Mutating a minibinder against the urease accessory protein UreE

The starting design was an 81-residue minibinder that laid its N-terminal segment along exposed strands of UreE from Alphaproteobacteria, with a helix resting alongside. All structures and effects described here came from computation, not from experiment.

Target sequence: MMITLEFEARFLRRKRMLTDCGLPFIVDLPETVSLDAGDAFLLDDGRRVIVRAAAEPVVEIRHKNLAKIAWHIGNRHTPCEIRQDYLVIRRDHVLEDLLVRLGTTLAIAEAPFNPEGGAYGVGRTHGHAH

Starting design: MPRAMILGKDDPPGRLRFALNNMTREQREEFERLLRRHGVTELPAARADPADVEGEENKRAFYRALEAFQEFLRERARRRQ

This is the structural model for those sequences.
């Protein structure tokens, strides 16, 4: 079974969930957890629900020095996906303006968003909890 | 309504920690027993190196233990009905 979730919906603590086919289940955790695409829920009836990343509005970021741009994005604690030739963030008007000022080329897309994890595990926080 | 345990990564960078929250004591004991029975020596890494033969064998053993645990859960759910 599968569940398809946008990035913000992959931060969970307490929520009633529906699989893509409409099966309900409960997440009830002591602390918020972050799920990646390919992670799974193991239901207490033995069924497994695989997480997929939903397509959502993102920005593809190109620049001759991607490492420098990624450093600026990281400095603002913004979740960022790193590709070979470009970076990806979710749409963010303020950060997009900054990136343009830094000389980047931006392209808007609808795509799954799978950002890099935090270096230490403790920093798996994004901008808000669900 | 079924309750979820989460199977996934929660240690960066790239370390897989199998976090089964919401397990009862019985479920935890059975899963640990199945891990031992299938010869699982450590939780599998998030990214396996195909050249690491021992790591790949341990990963396969882990998923066999997980399948056995899923069957244990299914059996318990049938008894609750």
């Amino acid at each position: 079974m599968m569940i398809t979730l946008e990035f913000e919906a992959r931060f969970l603590r307490r929520k009633r969930m529906l699989t893509d086919c409409g099966l309900p289940f409960i997440v009830d955790l002591p602390e918020t957890v972050s799920l990646d695409a390919g992670d799974a829920f193991l239901l207490d009836d033995g069924r497994r629900v695989i997480v997929r990343a939903a397509a959502e509005p993102v920005v593809e970021i190109r620049h001759k020095n991607l490492a420098k741009i990624a450093w600026h994005i990281g400095n603002r604690h913004t979740p960022c996906e790193i590709r070979q030739d470009y970076l990806v963030i979710r749409r963010d008007h303020v950060l997009e303006d900054l990136l343009v000022r830094l000389g980047t080329t931006l392209a808007i897309a609808e795509a799954p968003f799978n950002p890099e994890g935090g270096a230490y595990g403790v920093g798996r926080t994004h901008g808000h909890a669900h | 309504m079924p309750r979820a345990m989460i199977l996934g990564k929660d240690d960066p960078p790239g370390r897989l920690r199998f976090a089964l929250n919401n397990m009862t004591r019985e479920q935890r004991e059975e899963f640990e027993r199945l891990l031992r029975r299938h010869g699982v020596t450590e939780l599998p890494a998030a990214r396996a190196d195909p050249a690491d033969v021992e790591g790949e064998e341990n990963k396969r053993a882990f998923y066999r233990a997980l399948e056995a645990f899923q069957e244990f859960l299914r059996e318990r759910a049938r008894r609750r009905q």

The binder's first loop and strand made backbone hydrogen bonds to target Ile26, Ala40, Leu42 and Asp44, and its Arg3 formed a salt bridge with target Asp28. From the second helix, binder Phe69, Gln70 and Leu73 covered target Leu42. Each variant was made from, and compared with, the best design so far, called the template.

R3E/N21E decreased predicted affinity. In the binder's opening loop, Glu3 kept its backbone bonds but traded the salt bridge for like charges near target Asp28 and Asp44. Glu21, on the second strand, gained a contact with target Pro30. Repulsion was a plausible cause, though neither mutation was tested alone.

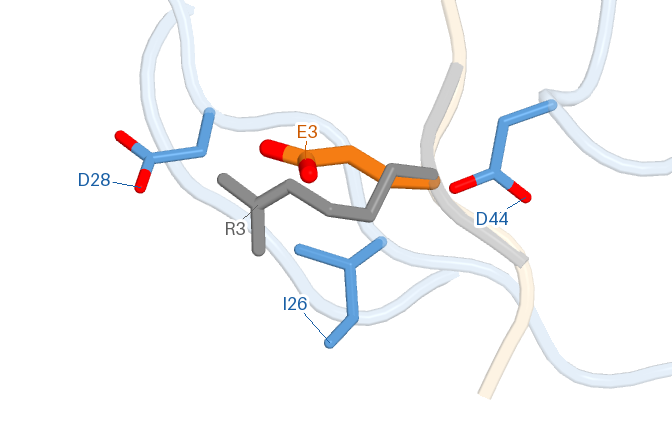
R3E beside target Ile26, Asp28 and Asp44, with the old side chain in gray, the new one in orange and target residues in blue. In every panel, a dashed line is a polar contact in that particular model; the description keeps to bonds found in a majority of the models.

With N21Y/E42P, predicted binding was much stronger, and this variant became the template. Binder Asn21 had made no lasting contact, whereas the tyrosine lay against target Leu29 and Pro30, a nonpolar surface suited to a ring. The first strand also resettled, with Ile6 bonding to the backbone of target Leu42 and Leu7 reaching target Val33. Binder loop position 42 stayed off the interface, but an indirect contribution from the proline could not be excluded.

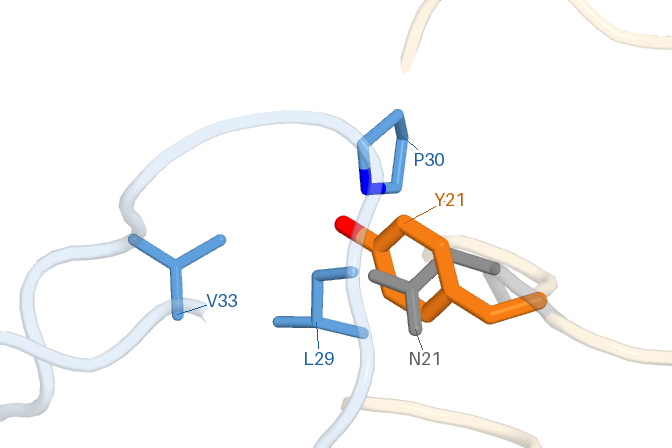
N21Y with target Leu29, Pro30 and Val33.

Q70I/A77G, in the second helix, was predicted to be strongly deleterious. Ile70 still touched target Leu42 and Gly46 but could not make glutamine's hydrogen bond to the Gly46 backbone. Gly77 kept little of alanine's contact with target Asp45, and glycine tends to destabilize helices. Either change could have been responsible.

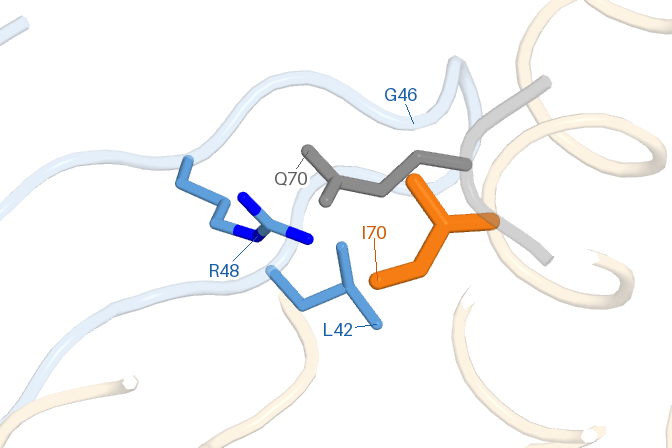
Q70I with target Leu42, Gly46 and Arg48.

A61R was expected to hurt. Neither side chain at this helix position made steady contact with the target. Contacts along the binder's first strand shifted, but nothing at the mutated site explained the result.

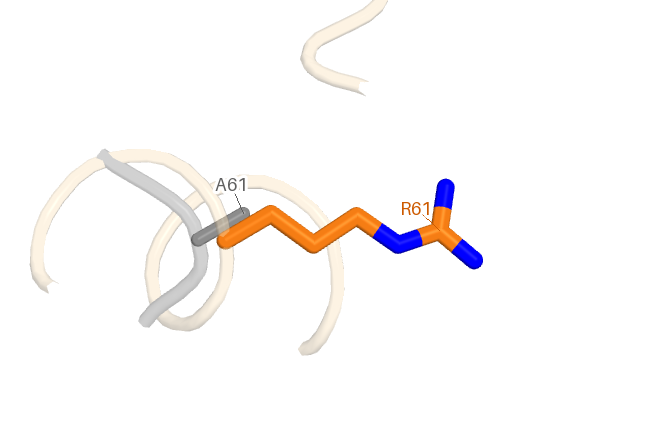
A61R, with no target residue near enough to be drawn.

Predicted affinity increased with G8V, which was carried into the template. Valine kept the glycine's backbone hydrogen bond to target Ala40 and added no contact of its own, while binder Arg74 bonded to the backbone of target Gly46. Valine favors strand geometry much more than glycine does, so it may have steadied the binder's first strand.

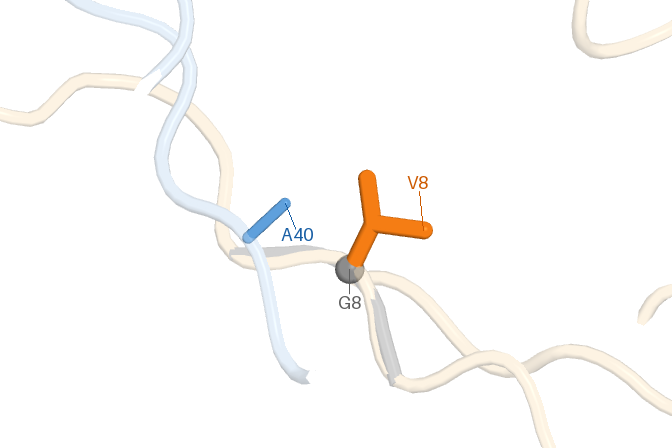
G8V with target Ala40.

L7W/V8P made predicted binding far weaker. Binder Leu7 had nestled among target Val33, Leu35 and Phe41, but the bulkier tryptophan left that patch for target Leu42. Proline, which has no backbone NH, lost the bond to target Ala40. Both side-chain fit and strand pairing appeared to suffer.

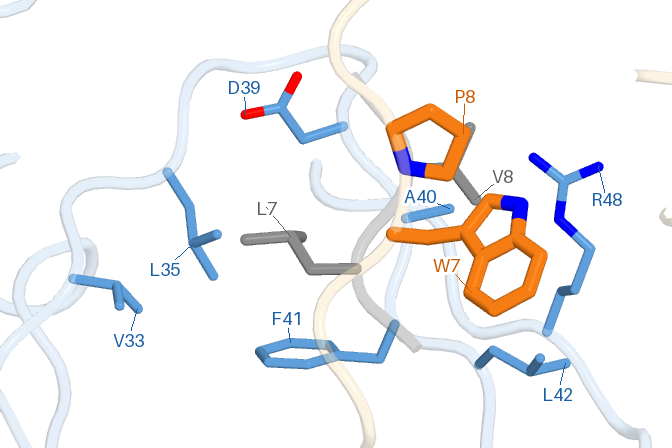
L7W/V8P with target Val33, Leu35, Ala40, Phe41 and Leu42.

The L7N/A77S variant was predicted to be deleterious. Binder Asn7 touched target Phe41 and bonded to the backbone of target Ala40, but gave up Val33 and Leu35. Ser77 only grazed target Asp45, like the template's alanine. Putting a polar group on a hydrophobic patch seemed the likelier cost.

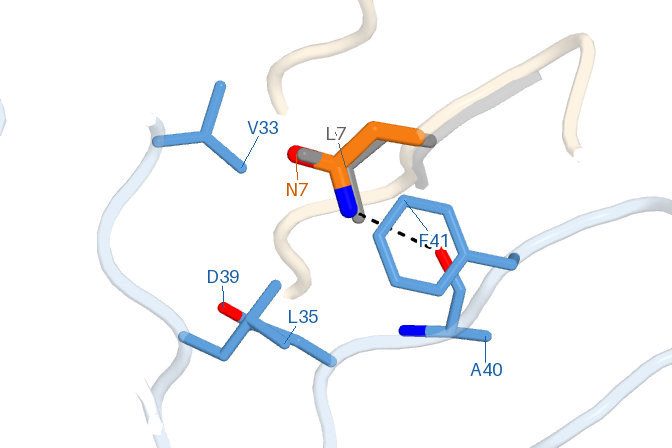
L7N with target Val33, Leu35, Ala40 and Phe41.

P2R was predicted to be neutral. The arginine preserved this loop position's backbone bond to target Ile26, reached target Leu23 and formed a salt bridge with target Asp45. It also came close to target Arg47, whose positive charge may have offset the gain.

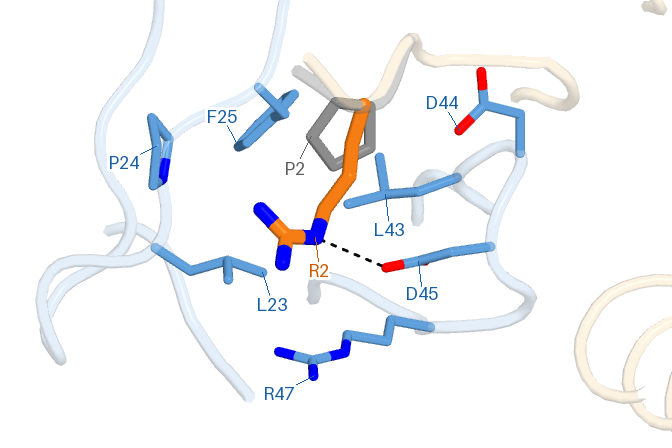
P2R with target Leu23, Leu43, Asp45 and Arg47.

V8K/K9I left predicted affinity about the same. In the template, binder Lys9 formed salt bridges with target Asp36 and Asp39 and a hydrogen bond to the backbone of target Ser34. Lys8 took over these interactions in place of valine's bond to Ala40, while Ile9 bonded to Asp39 through its backbone. The acidic loop apparently accepted a lysine from either position.

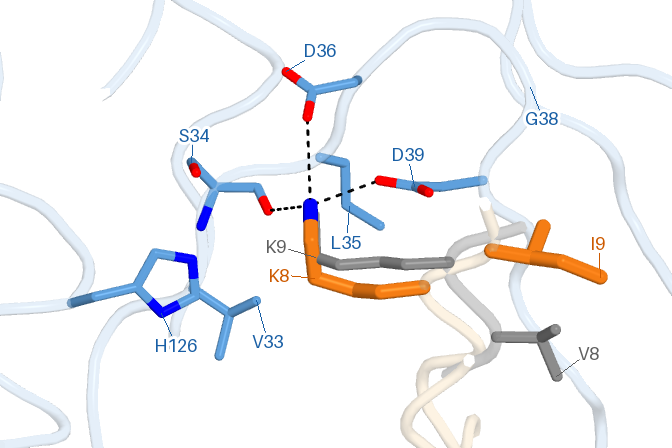
V8K/K9I with target Ser34, Asp36 and Asp39.

Predicted binding held steady with F69W/L73K. On the helix, Trp69 kept phenylalanine's contact with target Leu42 and extended to Leu43. Lys73 left target Leu42 and Gly46 and lay along Asp44 and Asp45, without a salt bridge. Small gains and losses may have canceled.

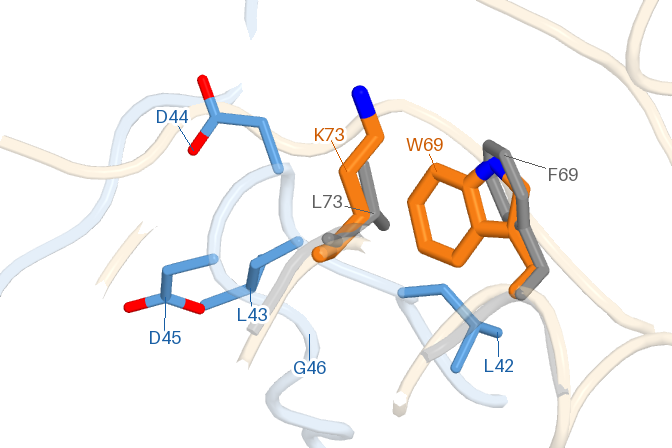
F69W/L73K with target Leu42, Leu43, Asp44, Asp45 and Gly46.

K9N/Y63A lowered predicted affinity. The shorter, uncharged Asn9 hydrogen-bonded to target Asp39 but lost lysine's salt bridges and its bond to target Ser34. Binder Tyr63 had only brushed target Arg48, so the missing charge was the more likely explanation, although the tyrosine might also have supported the fold.

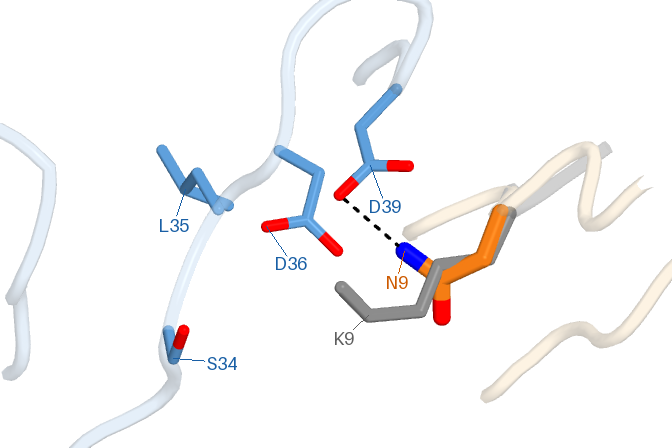
K9N with target Ser34, Asp36 and Asp39.

For A4W/K9Y, predicted binding was weaker. Binder Trp4 retained alanine's contacts with target Ile26, Val27 and Phe41 and added Asp28 and Leu29. Tyr9 abandoned the acidic loop for target Arg124, and binder Leu7 and Asn22 lost their contacts with target Val33 and Asp28, respectively. Crowding by tryptophan, loss of the lysine, or both could have accounted for this.

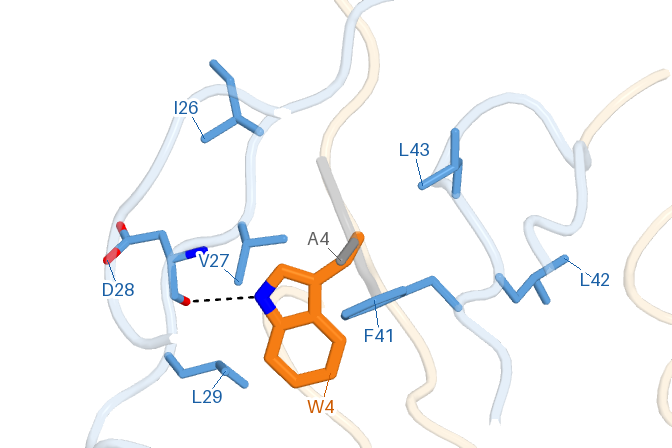
A4W with target Ile26, Val27, Asp28, Leu29 and Phe41.

M1E was expected neither to help nor to hurt. The binder's terminal methionine had spread over target Arg16, Pro24, Phe25 and Ile26. Glutamate let go of the last two but formed a salt bridge with Arg16, apparently an even exchange.

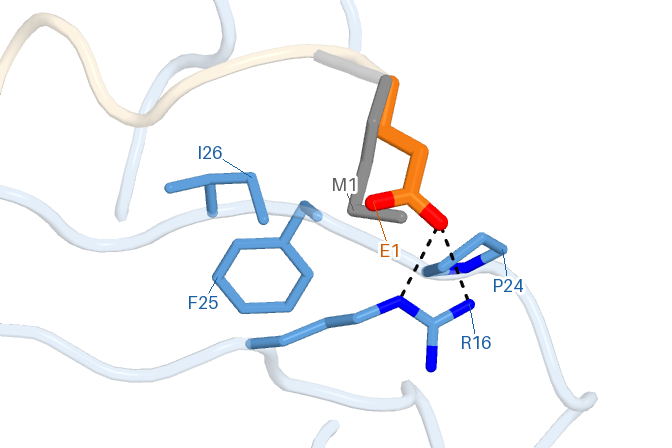
M1E with target Arg16, Pro24, Phe25 and Ile26.

K9R/L66Y barely moved predicted affinity. Binder Arg9 reproduced lysine's interactions with target Ser34, Asp36 and Asp39, consistent with charge being what mattered there. On the helix, Tyr66 met target Leu42 and Arg48 more fully than leucine had, with no net benefit for the pair.

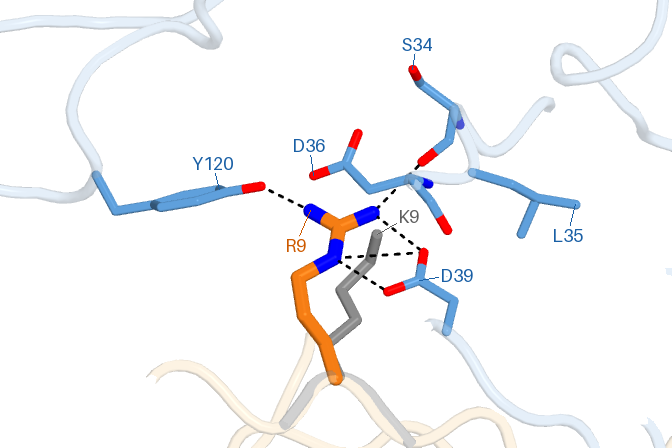
K9R with target Ser34, Asp36 and Asp39.

The predicted effect of L73V was neutral. The shorter helix side chain lost target Leu42, kept Asp44 and Gly46, and picked up Asp45. Binder Met5 now touched target Leu42 and Leu43, perhaps compensating.

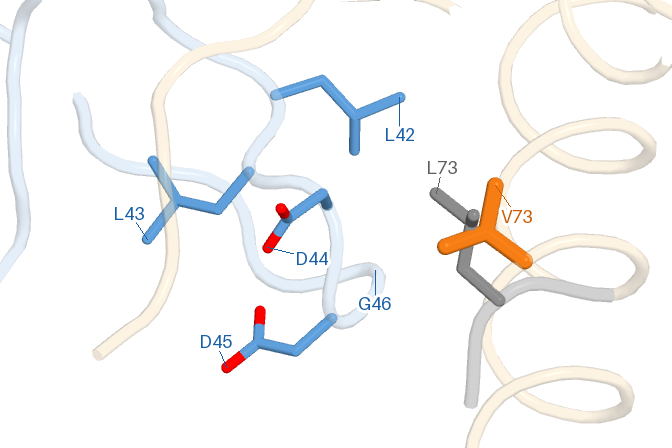
L73V with target Leu42, Asp44, Asp45 and Gly46.

With M5A/V8I, predicted binding was essentially unchanged. Both strand positions kept their backbone bonds, Ala5 to target Leu42 and Ile8 to target Ala40, and Ala5 still touched target Asp44. Methionine's length seemed dispensable, and isoleucine shares valine's preference for strands.

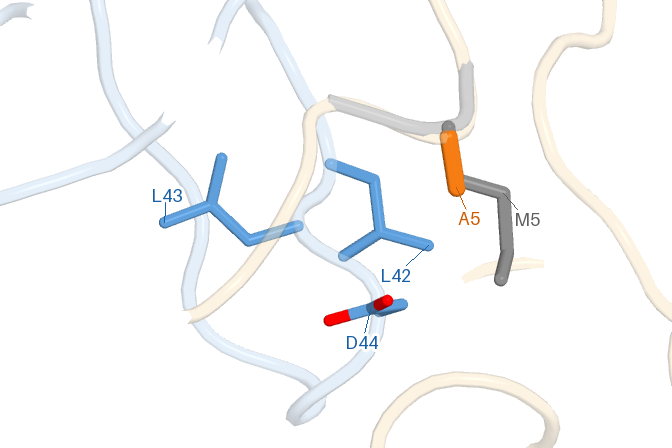
M5A with target Leu42, Leu43 and Asp44.

I6Y sharply decreased predicted affinity. Binder Ile6 had both rested against target Leu42 and paired with its backbone. Tyrosine did neither and only skimmed target Ala40 and Phe41, suggesting that the ring did not fit in the middle of the paired strand.

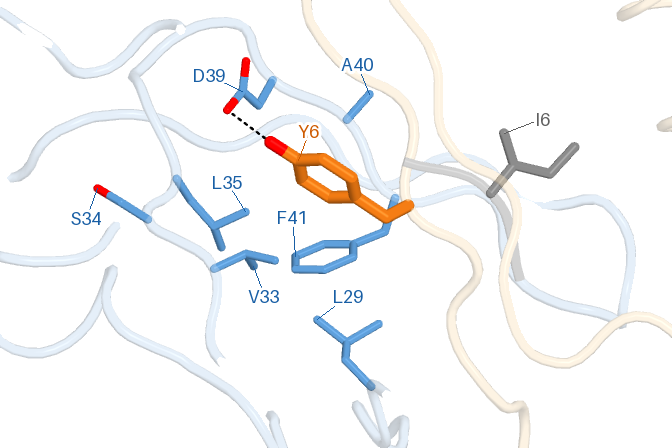
I6Y with target Leu29, Leu35, Ala40 and Phe41.

The best design overall carried G8V/N21Y/E42P. Its interface was modelled with confidence, and its predicted binding was much stronger than that of the starting design.

Final design: MPRAMILVKDDPPGRLRFALYNMTREQREEFERLLRRHGVTPLPAARADPADVEGEENKRAFYRALEAFQEFLRERARRRQ

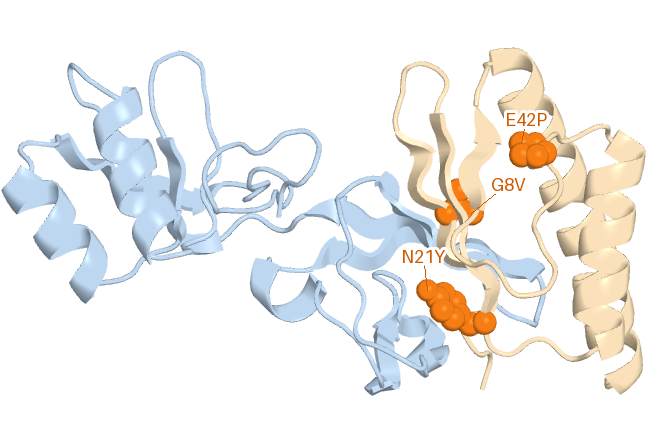
The final complex, with the target in pale blue, the binder in pale orange and the side chains that differ from the start as orange spheres.

Against this target, the predictions favored a binder that paired its backbone with target Ile26, Ala40, Leu42 and Asp44. The clearest single-mutation evidence was for isoleucine over tyrosine at binder position 6 and valine over glycine at position 8. Paired mutations pointed to leucine at 7 for target Val33, Leu35 and Phe41, tyrosine at 21 for target Leu29 and Pro30, and glutamine at 70 for the backbone of target Gly46. They also favored arginine at 3 for target Asp28, and lysine or arginine at 9, or lysine at 8, for target Asp36 and Asp39.

Binder positions 1, 2, 5, 66, 69 and 73 tolerated the substitutions tried. The predictions argued against large rings at 6 or 7, asparagine at 7, proline at 8, an acid at 3 and leaving the acidic loop without a positive partner. Arginine at 61 was also disfavored, as, less certainly, were tryptophan at 4 and glycine at 77.